The target was small ribosomal subunit protein bS6 from Lactobacillus acetotolerans.

Target sequence: MATTKYEITYIIKPDVDEESKKAIVDKYDKVIADNDGTMVESKDWGKRHFAYEIDKYREGVYHIMTFTADNVKAVNEFDRLSKIDNAVLRSMTVKLDK

Starting nanobody, numbered sequentially along the chain: QVQLQESGGGLVQPGGSLRLSCTASESFDNFLLMGWYRQISGKERELVARINFVFDLPDYSDSVKGRFTITRDNTKNTVYLQMNSLKRGDTAVYYCNAIYMDDGKQHHIWGQGTQVTVSS

Predicted structure:
């Protein structure tokens, strides 16, 4: 009841190699776990082409984390870290469920 | 206050097709997610398909992948669910759902539901 389901979608630059992509995904999975989040699903959605350029890129690798949490600590820490991460083009957080 | 109007349900044979429509009373400018859930009799609502409007990213439940396609028409404020290769197990009430931003706050809204019945 106090537990909220969140979904974070983030886009990794397309020129990041597979090993580095995995490290980035593992990093943010750990950020959620270390900040009171309980991961439900962390899924690679693959490389997708954008309708418009984002920072001179026309495509990126989409990753989606779905997790539950009782507070906003995980969301806030992800937001802080992803904003300074050169490998992350964009992110979006949505609160799912009522 | 945003409202959702659903249409397109009905009775269809196994293997048949239907297209559901859901029209929002306002433009999609502040929408985040929009799509369809269904409630099979005796079960909880479950996700069928949705679009992330920020990234134009569709998501499908495993049970409908390859058979259902969600699309949108921004000029008509409408999303469509094309349901192909329908099975008896797809019989349910289908609900349109949207999550949108208004005045810095996230809002959830549901349509009234439309019955889809797959029977010979």
């Amino acid at each position: 009841m106090a537990t909220t389901k969140y979904e974070i979608t983030y886009i990794i630059k397309p020129d990041v190699d597979e090993e580095s992509k995995k490290a980035i995904v593992d990093k943010y999975d750990k950020v959620i776990a270390d900040n009171d989040g309980t991961m439900v699903e962390s899924k690679d959605w693959g490389k997708r082409h954008f309708a418009y350029e984002i920072d001179k890129y026309r495509e990126g690798v989409y990753h989606i984390m779905t997790f539950t949490a009782d507070n906003v600590k995980a969301v806030n820490e992800f937001d802080r870290l992803s904003k300074i991460d050169n490998a992350v083009l964009r992110s979006m957080t949505v609160k799912l469920d009522k | 206050q945003v409202q959702l109007q659903e249409s397109g349900g009905g009775l269809v044979q196994p293997g048949g097709s239907l297209r559901l429509s859901c029209t929002a009373s306002e433009s999609f400018d502040n929408f985040l997610l929009m799509g369809w859930y269904r409630q099979i009799s005796g079960k909880e609502r479950e996700l069928v398909a949705r679009i992330n409007f920020v990234f134009d990213l569709p998501d499908y439940s495993d049970s409908v992948k390859g058979r259902f396609t969600i699309t949108r028409d921004n000029t008509k404020n409408t999303v469509y669910l094309q349901m192909n290769s329908l099975k008896r197990g797809d019989t349910a009430v289908y609900y349109c759902n949207a999550i949108y931003m208004d005045d810095g706050k996230q809002h959830h809204i549901w349509g009234q539901g439309t019955q889809v019945t797959v029977s010979s």

All structures and effects on binding were predicted by computer rather than measured.

The first candidate combined L33->Y in the binder's CDR1 with H108->N in CDR3. L33 had rested on target V94, while H108 had touched target L96 and D97 and hydrogen-bonded to the K95 backbone. With both in place, predicted binding rose, and this became the running best. Y33 kept V94, added M92 and hydrogen-bonded to target E7; N108 hydrogen-bonded to D97. Tyrosine plausibly suited a spot where nonpolar side chains border an acid, though either replacement could have contributed.

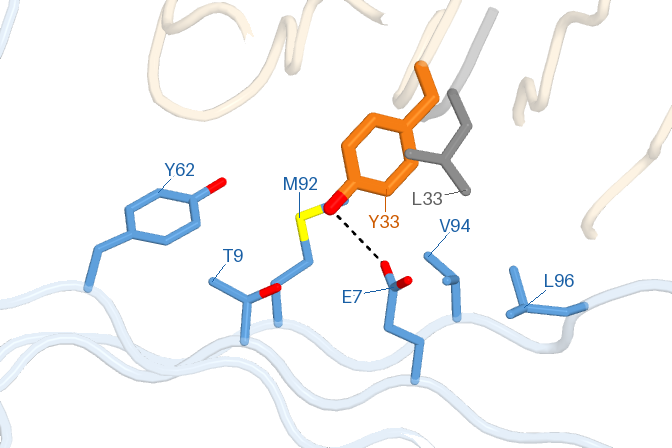
L33->Y near target E7, M92 and V94, with the old side chain gray, the new one orange and target residues blue. Throughout, dashed lines are the polar contacts of just the one model drawn; the text goes by what most predictions agree on, which may be fewer bonds.

Next came L32->K, Y33->L, D56->G and M101->E. Binder L32 had lain against target M92, Y33 had bonded to E7, and D56 had touched A51; M101 had no lasting contact. The predicted outcome for engagement of the target was a loss. K32 only grazed the target, G56 and E101 made no stable contact, and L33 retained M92 and V94 without the E7 bond. Losing that bond and burying less nonpolar surface may both have mattered.

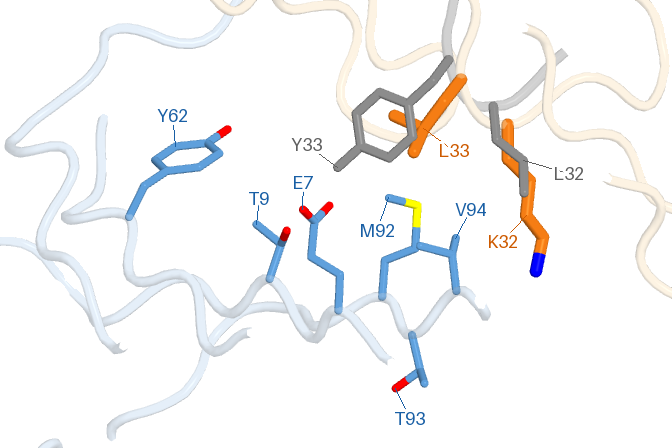
Y33->L and L32->K near target E7, M92, T93 and V94.

F55->Y altered a CDR2 ring that had nestled among target I11, Y62, R90 and M92. As I read the prediction, this was a large loss for binding. No reliable bound arrangement emerged. The only addition was a hydroxyl, which may have been costly to bury in this mostly nonpolar patch.

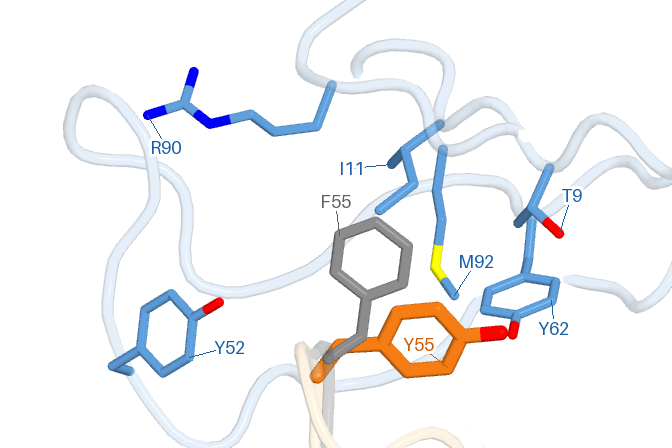
F55->Y, laid onto the earlier design's pose, near target I11, Y62, R90 and M92.

F55->W put a larger ring at the same site. It yielded a binder predicted to grip the target about as firmly as the running best, and was not adopted. W55 kept phenylalanine's partners and added target T9 and S91, but binder Y33 lost its bond to E7. The site apparently had room for extra bulk, with the gain and loss perhaps cancelling.

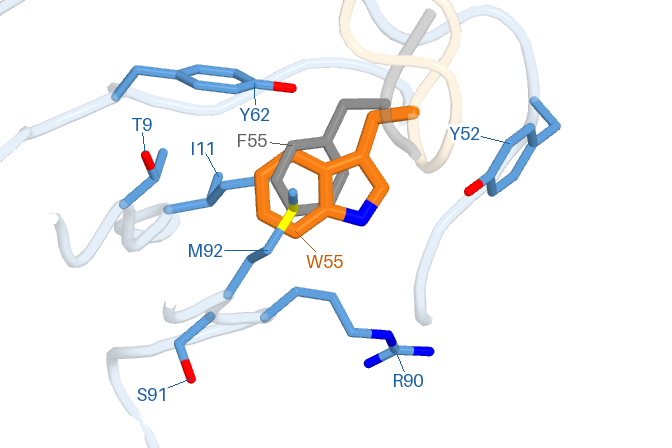
F55->W near target T9, I11, Y62, S91 and M92.

L32->D and V54->A changed two binder residues that had leaned on target M92; V54 had also made a backbone hydrogen bond to target Y52. Once these replacements were made, the modelled interaction was severely undermined. The binder could not be placed with confidence. An acid and a smaller side chain would probably both have covered methionine poorly.

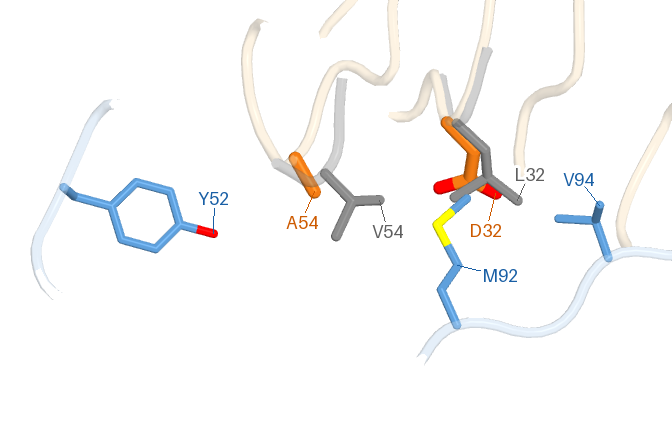
V54->A and L32->D, laid onto the earlier design's pose, near target Y52, M92 and V94.

Another candidate paired F55->E with L57->Y in CDR2. F55 had filled the patch around target I11 and M92, and L57 had lain against target R48 and Y62. With this pair in place, predicted binding fell sharply, leaving no dependable model of the complex. Burying a charge in place of the ring seemed a likely cause, although tyrosine might also have crowded position 57.

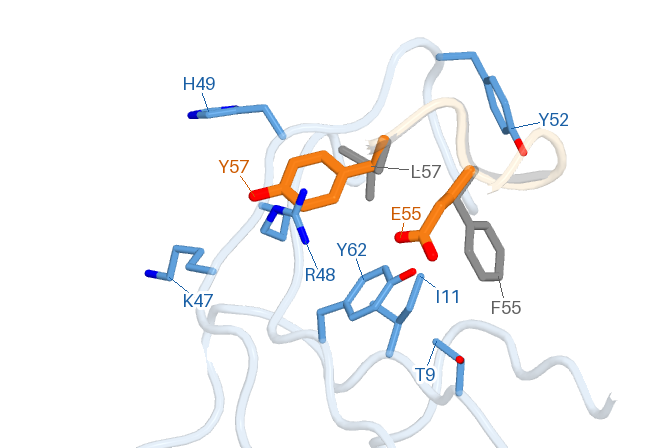
F55->E and L57->Y, laid onto the earlier design's pose, near target I11, R48 and Y62.

F55->W and L57->K changed the same two residues, which had flanked target Y62. The computed outcome for engagement was a heavy loss, and the binding arrangement became uncertain. Since tryptophan alone had been tolerated, suspicion fell on lysine, which would have set a positive charge beside target R48.

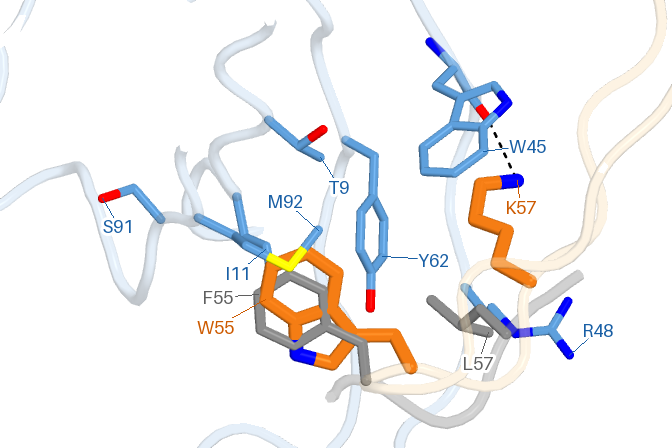
F55->W and L57->K near target I11, R48, Y62 and M92.

R50->P, V54->N, L57->D and D59->Y came together in CDR2. Binder R50 had formed a salt bridge with target E7, V54 had touched M92, L57 had met R48 and Y62, and D59 had rested on W45 while pairing with R48. To my eye, the prediction showed a major loss for binding. No credible complex was found. Both salt-bridging side chains and two nonpolar ones were gone, so no single cause stood out.

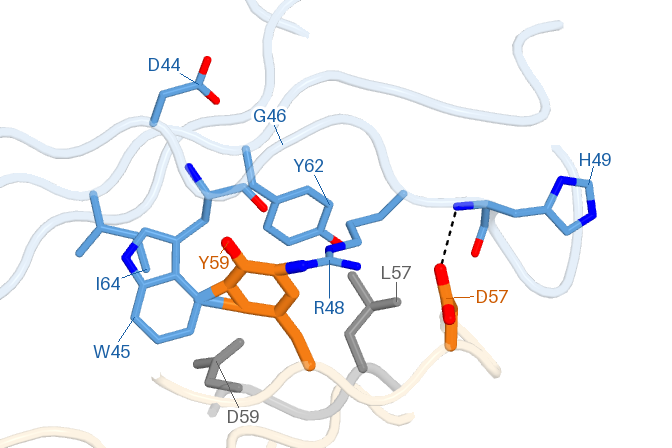
D59->Y and L57->D near target W45, R48 and Y62.

R50->K, on its own, changed the binder's partner for target E7 while keeping the positive charge. It yielded a binder expected to grip far less firmly than the running best, with no trustworthy placement on the target. Charge alone seemed insufficient: arginine's longer reach and flat guanidinium group, which can offer a carboxylate two hydrogen bonds, may have been needed.

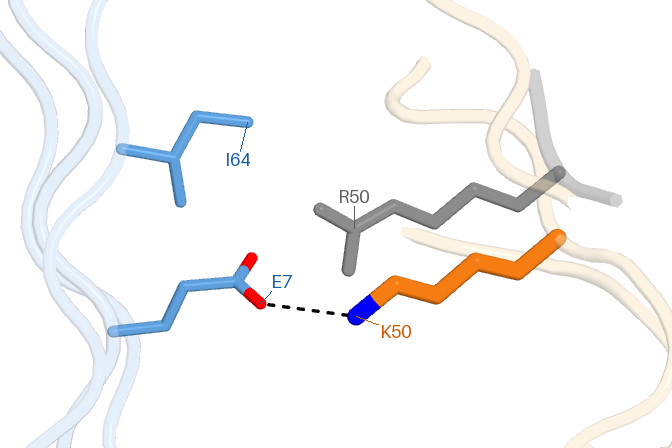
R50->K near target E7 and I64.

P58->L replaced a CDR2 proline whose backbone had hydrogen-bonded to target R48. Once it was made, the predicted interaction was strengthened, and this became the running best. L58 merely brushed target W45, and the backbone bond disappeared, as did salt bridges from binder D59 and D62. Elsewhere, binder Y33, I99 and W110 gained contact with target L96, V94 and D97, respectively. Removing the rigid proline may have let the binder settle differently.

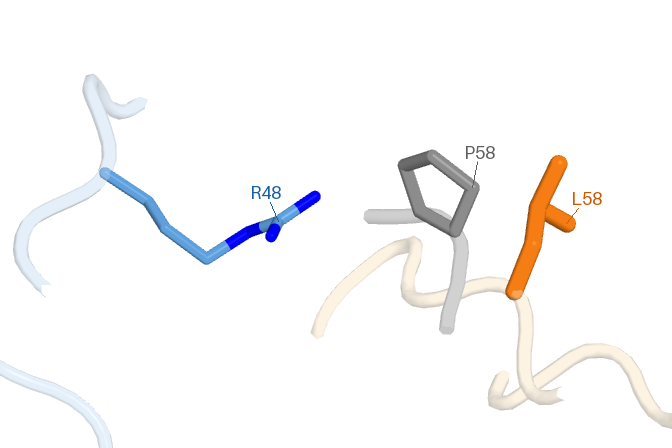
P58->L near target R48.

Y33->N was then combined with L58->I. Binder Y33 had bonded to target E7 and covered V94 and L96, while L58 had skimmed W45. With these in place, predicted binding dropped steeply. I58 remained marginal, N33 scarcely reached the tyrosine's partners, and binder L32 lost M92. Asparagine was probably too short and polar to stand in for the ring.

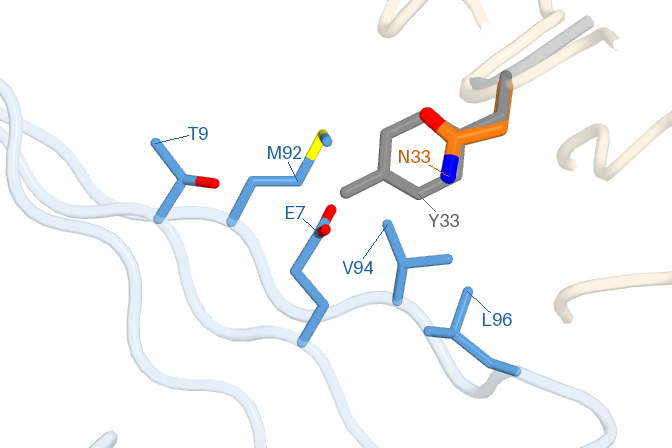
Y33->N near target E7, V94 and L96.

Y33->R exchanged that same tyrosine, with its bond to target E7, for a long, basic side chain. The predicted outcome for engagement was a large loss, and no convincing complex formed. Arginine could in principle have paired with E7, but binder R50 already did so, and a charge likely suited target V94 and L96 poorly.

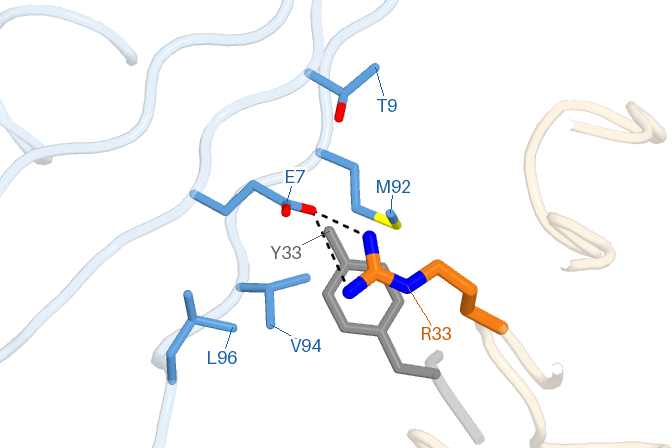
Y33->R near target E7, V94 and L96.

F53->M and L58->Y in CDR2 accompanied M101->E and D103->S in CDR3. Of these binder residues, only L58 had reached the target, lightly touching W45. As I read it, the set was a predicted gain for binding, and it became the running best. Y58 still only grazed W45, and the other three stayed clear. Binder Q106 gained a hydrogen bond to the target's T93 backbone, while some packing near K95 and D97 was lost. These contacts did not clearly explain the gain.

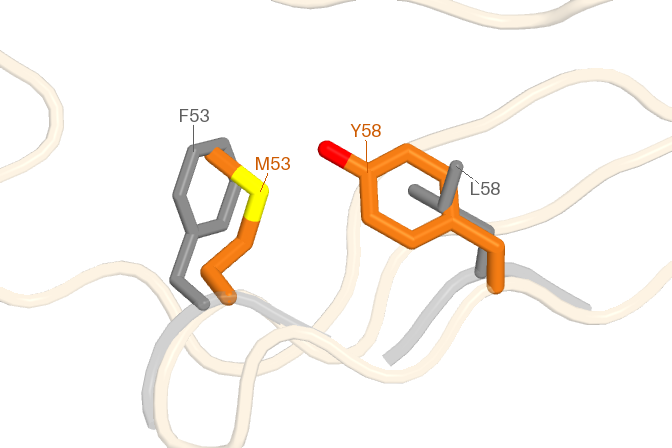
L58->Y and F53->M, with no target residue close enough to be drawn.

N52->Y and L57->K changed binder residues that had touched target M92 and the R48/Y62 pair, respectively. They yielded a binder predicted to hold the target much less firmly, without a well-defined position on it. Lysine may again have been repelled by R48, and tyrosine may have been too bulky beside M92.

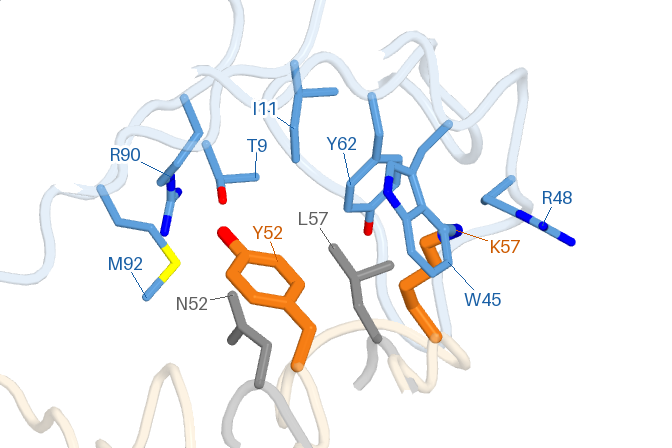
L57->K and N52->Y near target R48, Y62 and M92.

One candidate carried L32->F, L57->M, I99->S and Q106->D. Binder L32 had covered target M92 and V94, L57 had met R48 and Y62, I99 had touched V94, and Q106 had bonded to the T93 and K95 backbone. Once these were made, the computed interaction was badly undermined, and the binder sat differently. M57 kept its partners, but F32, S99 and D106 all touched M92, with D106 retaining only the T93 bond. Losing cover over V94 may have contributed.

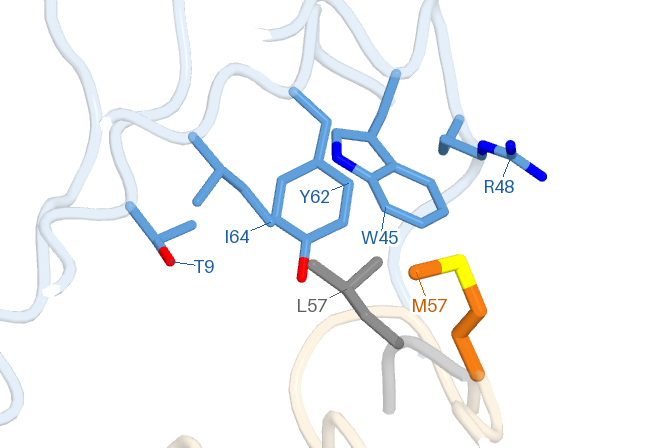
L57->M near target W45, R48 and Y62.

V54->F and D59->E enlarged binder residues that had rested on target M92 and W45, respectively. With both in place, predicted binding fell a long way. Each kept its partner, and binder F55 even gained target S91, so the contacts offered no clear explanation.

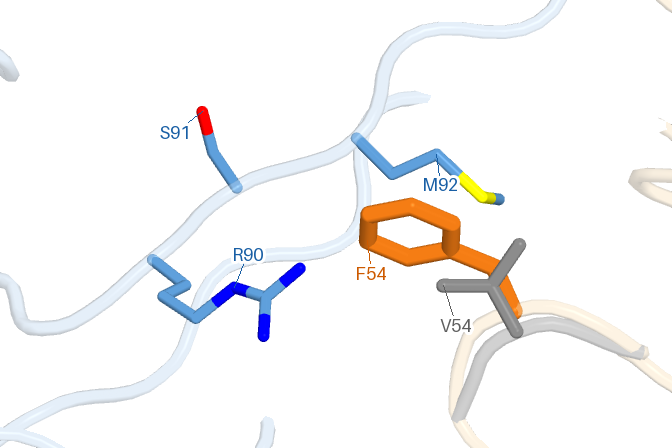
V54->F near target R90, S91 and M92.

The best design overall carried L33->Y, F53->M, P58->Y, M101->E, D103->S and H108->N. It was predicted to bind far better than the starting nanobody, with a confidently modelled interface.

Final sequence: QVQLQESGGGLVQPGGSLRLSCTASESFDNFLYMGWYRQISGKERELVARINMVFDLYDYSDSVKGRFTITRDNTKNTVYLQMNSLKRGDTAVYYCNAIYEDSGKQHNIWGQGTQVTVSS

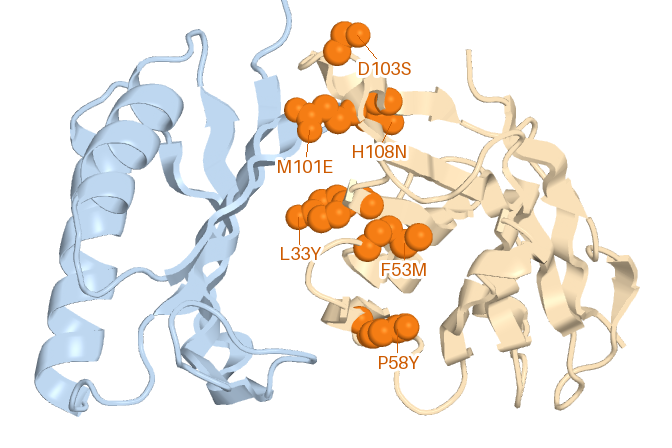
The whole final complex, with the target pale blue, the binder pale orange and side chains that differ from the start as orange spheres.

For this target, the predictions favored covering the exposed strands with nonpolar side chains and pairing the nearby acids precisely. Binder position 55 did best with phenylalanine or tryptophan against target I11, Y62 and M92. Target E7 was best served by arginine at binder 50 and tyrosine at 33, whose ring also covered V94 and L96. Binder L32, V54 and I99 supplied aliphatic cover for M92 and V94, and L57 for R48 and Y62, though these were only changed in combinations. At the edge, binder Q106 bonded to the target backbone, and N108 and W110 to D97. Position 58 fared better with leucine than proline and also accepted tyrosine. The predictions argued against lysine at 50, tyrosine at 55, arginine at 33 and, less directly, short polar residues at 33 or charges at 32, 55 and 57.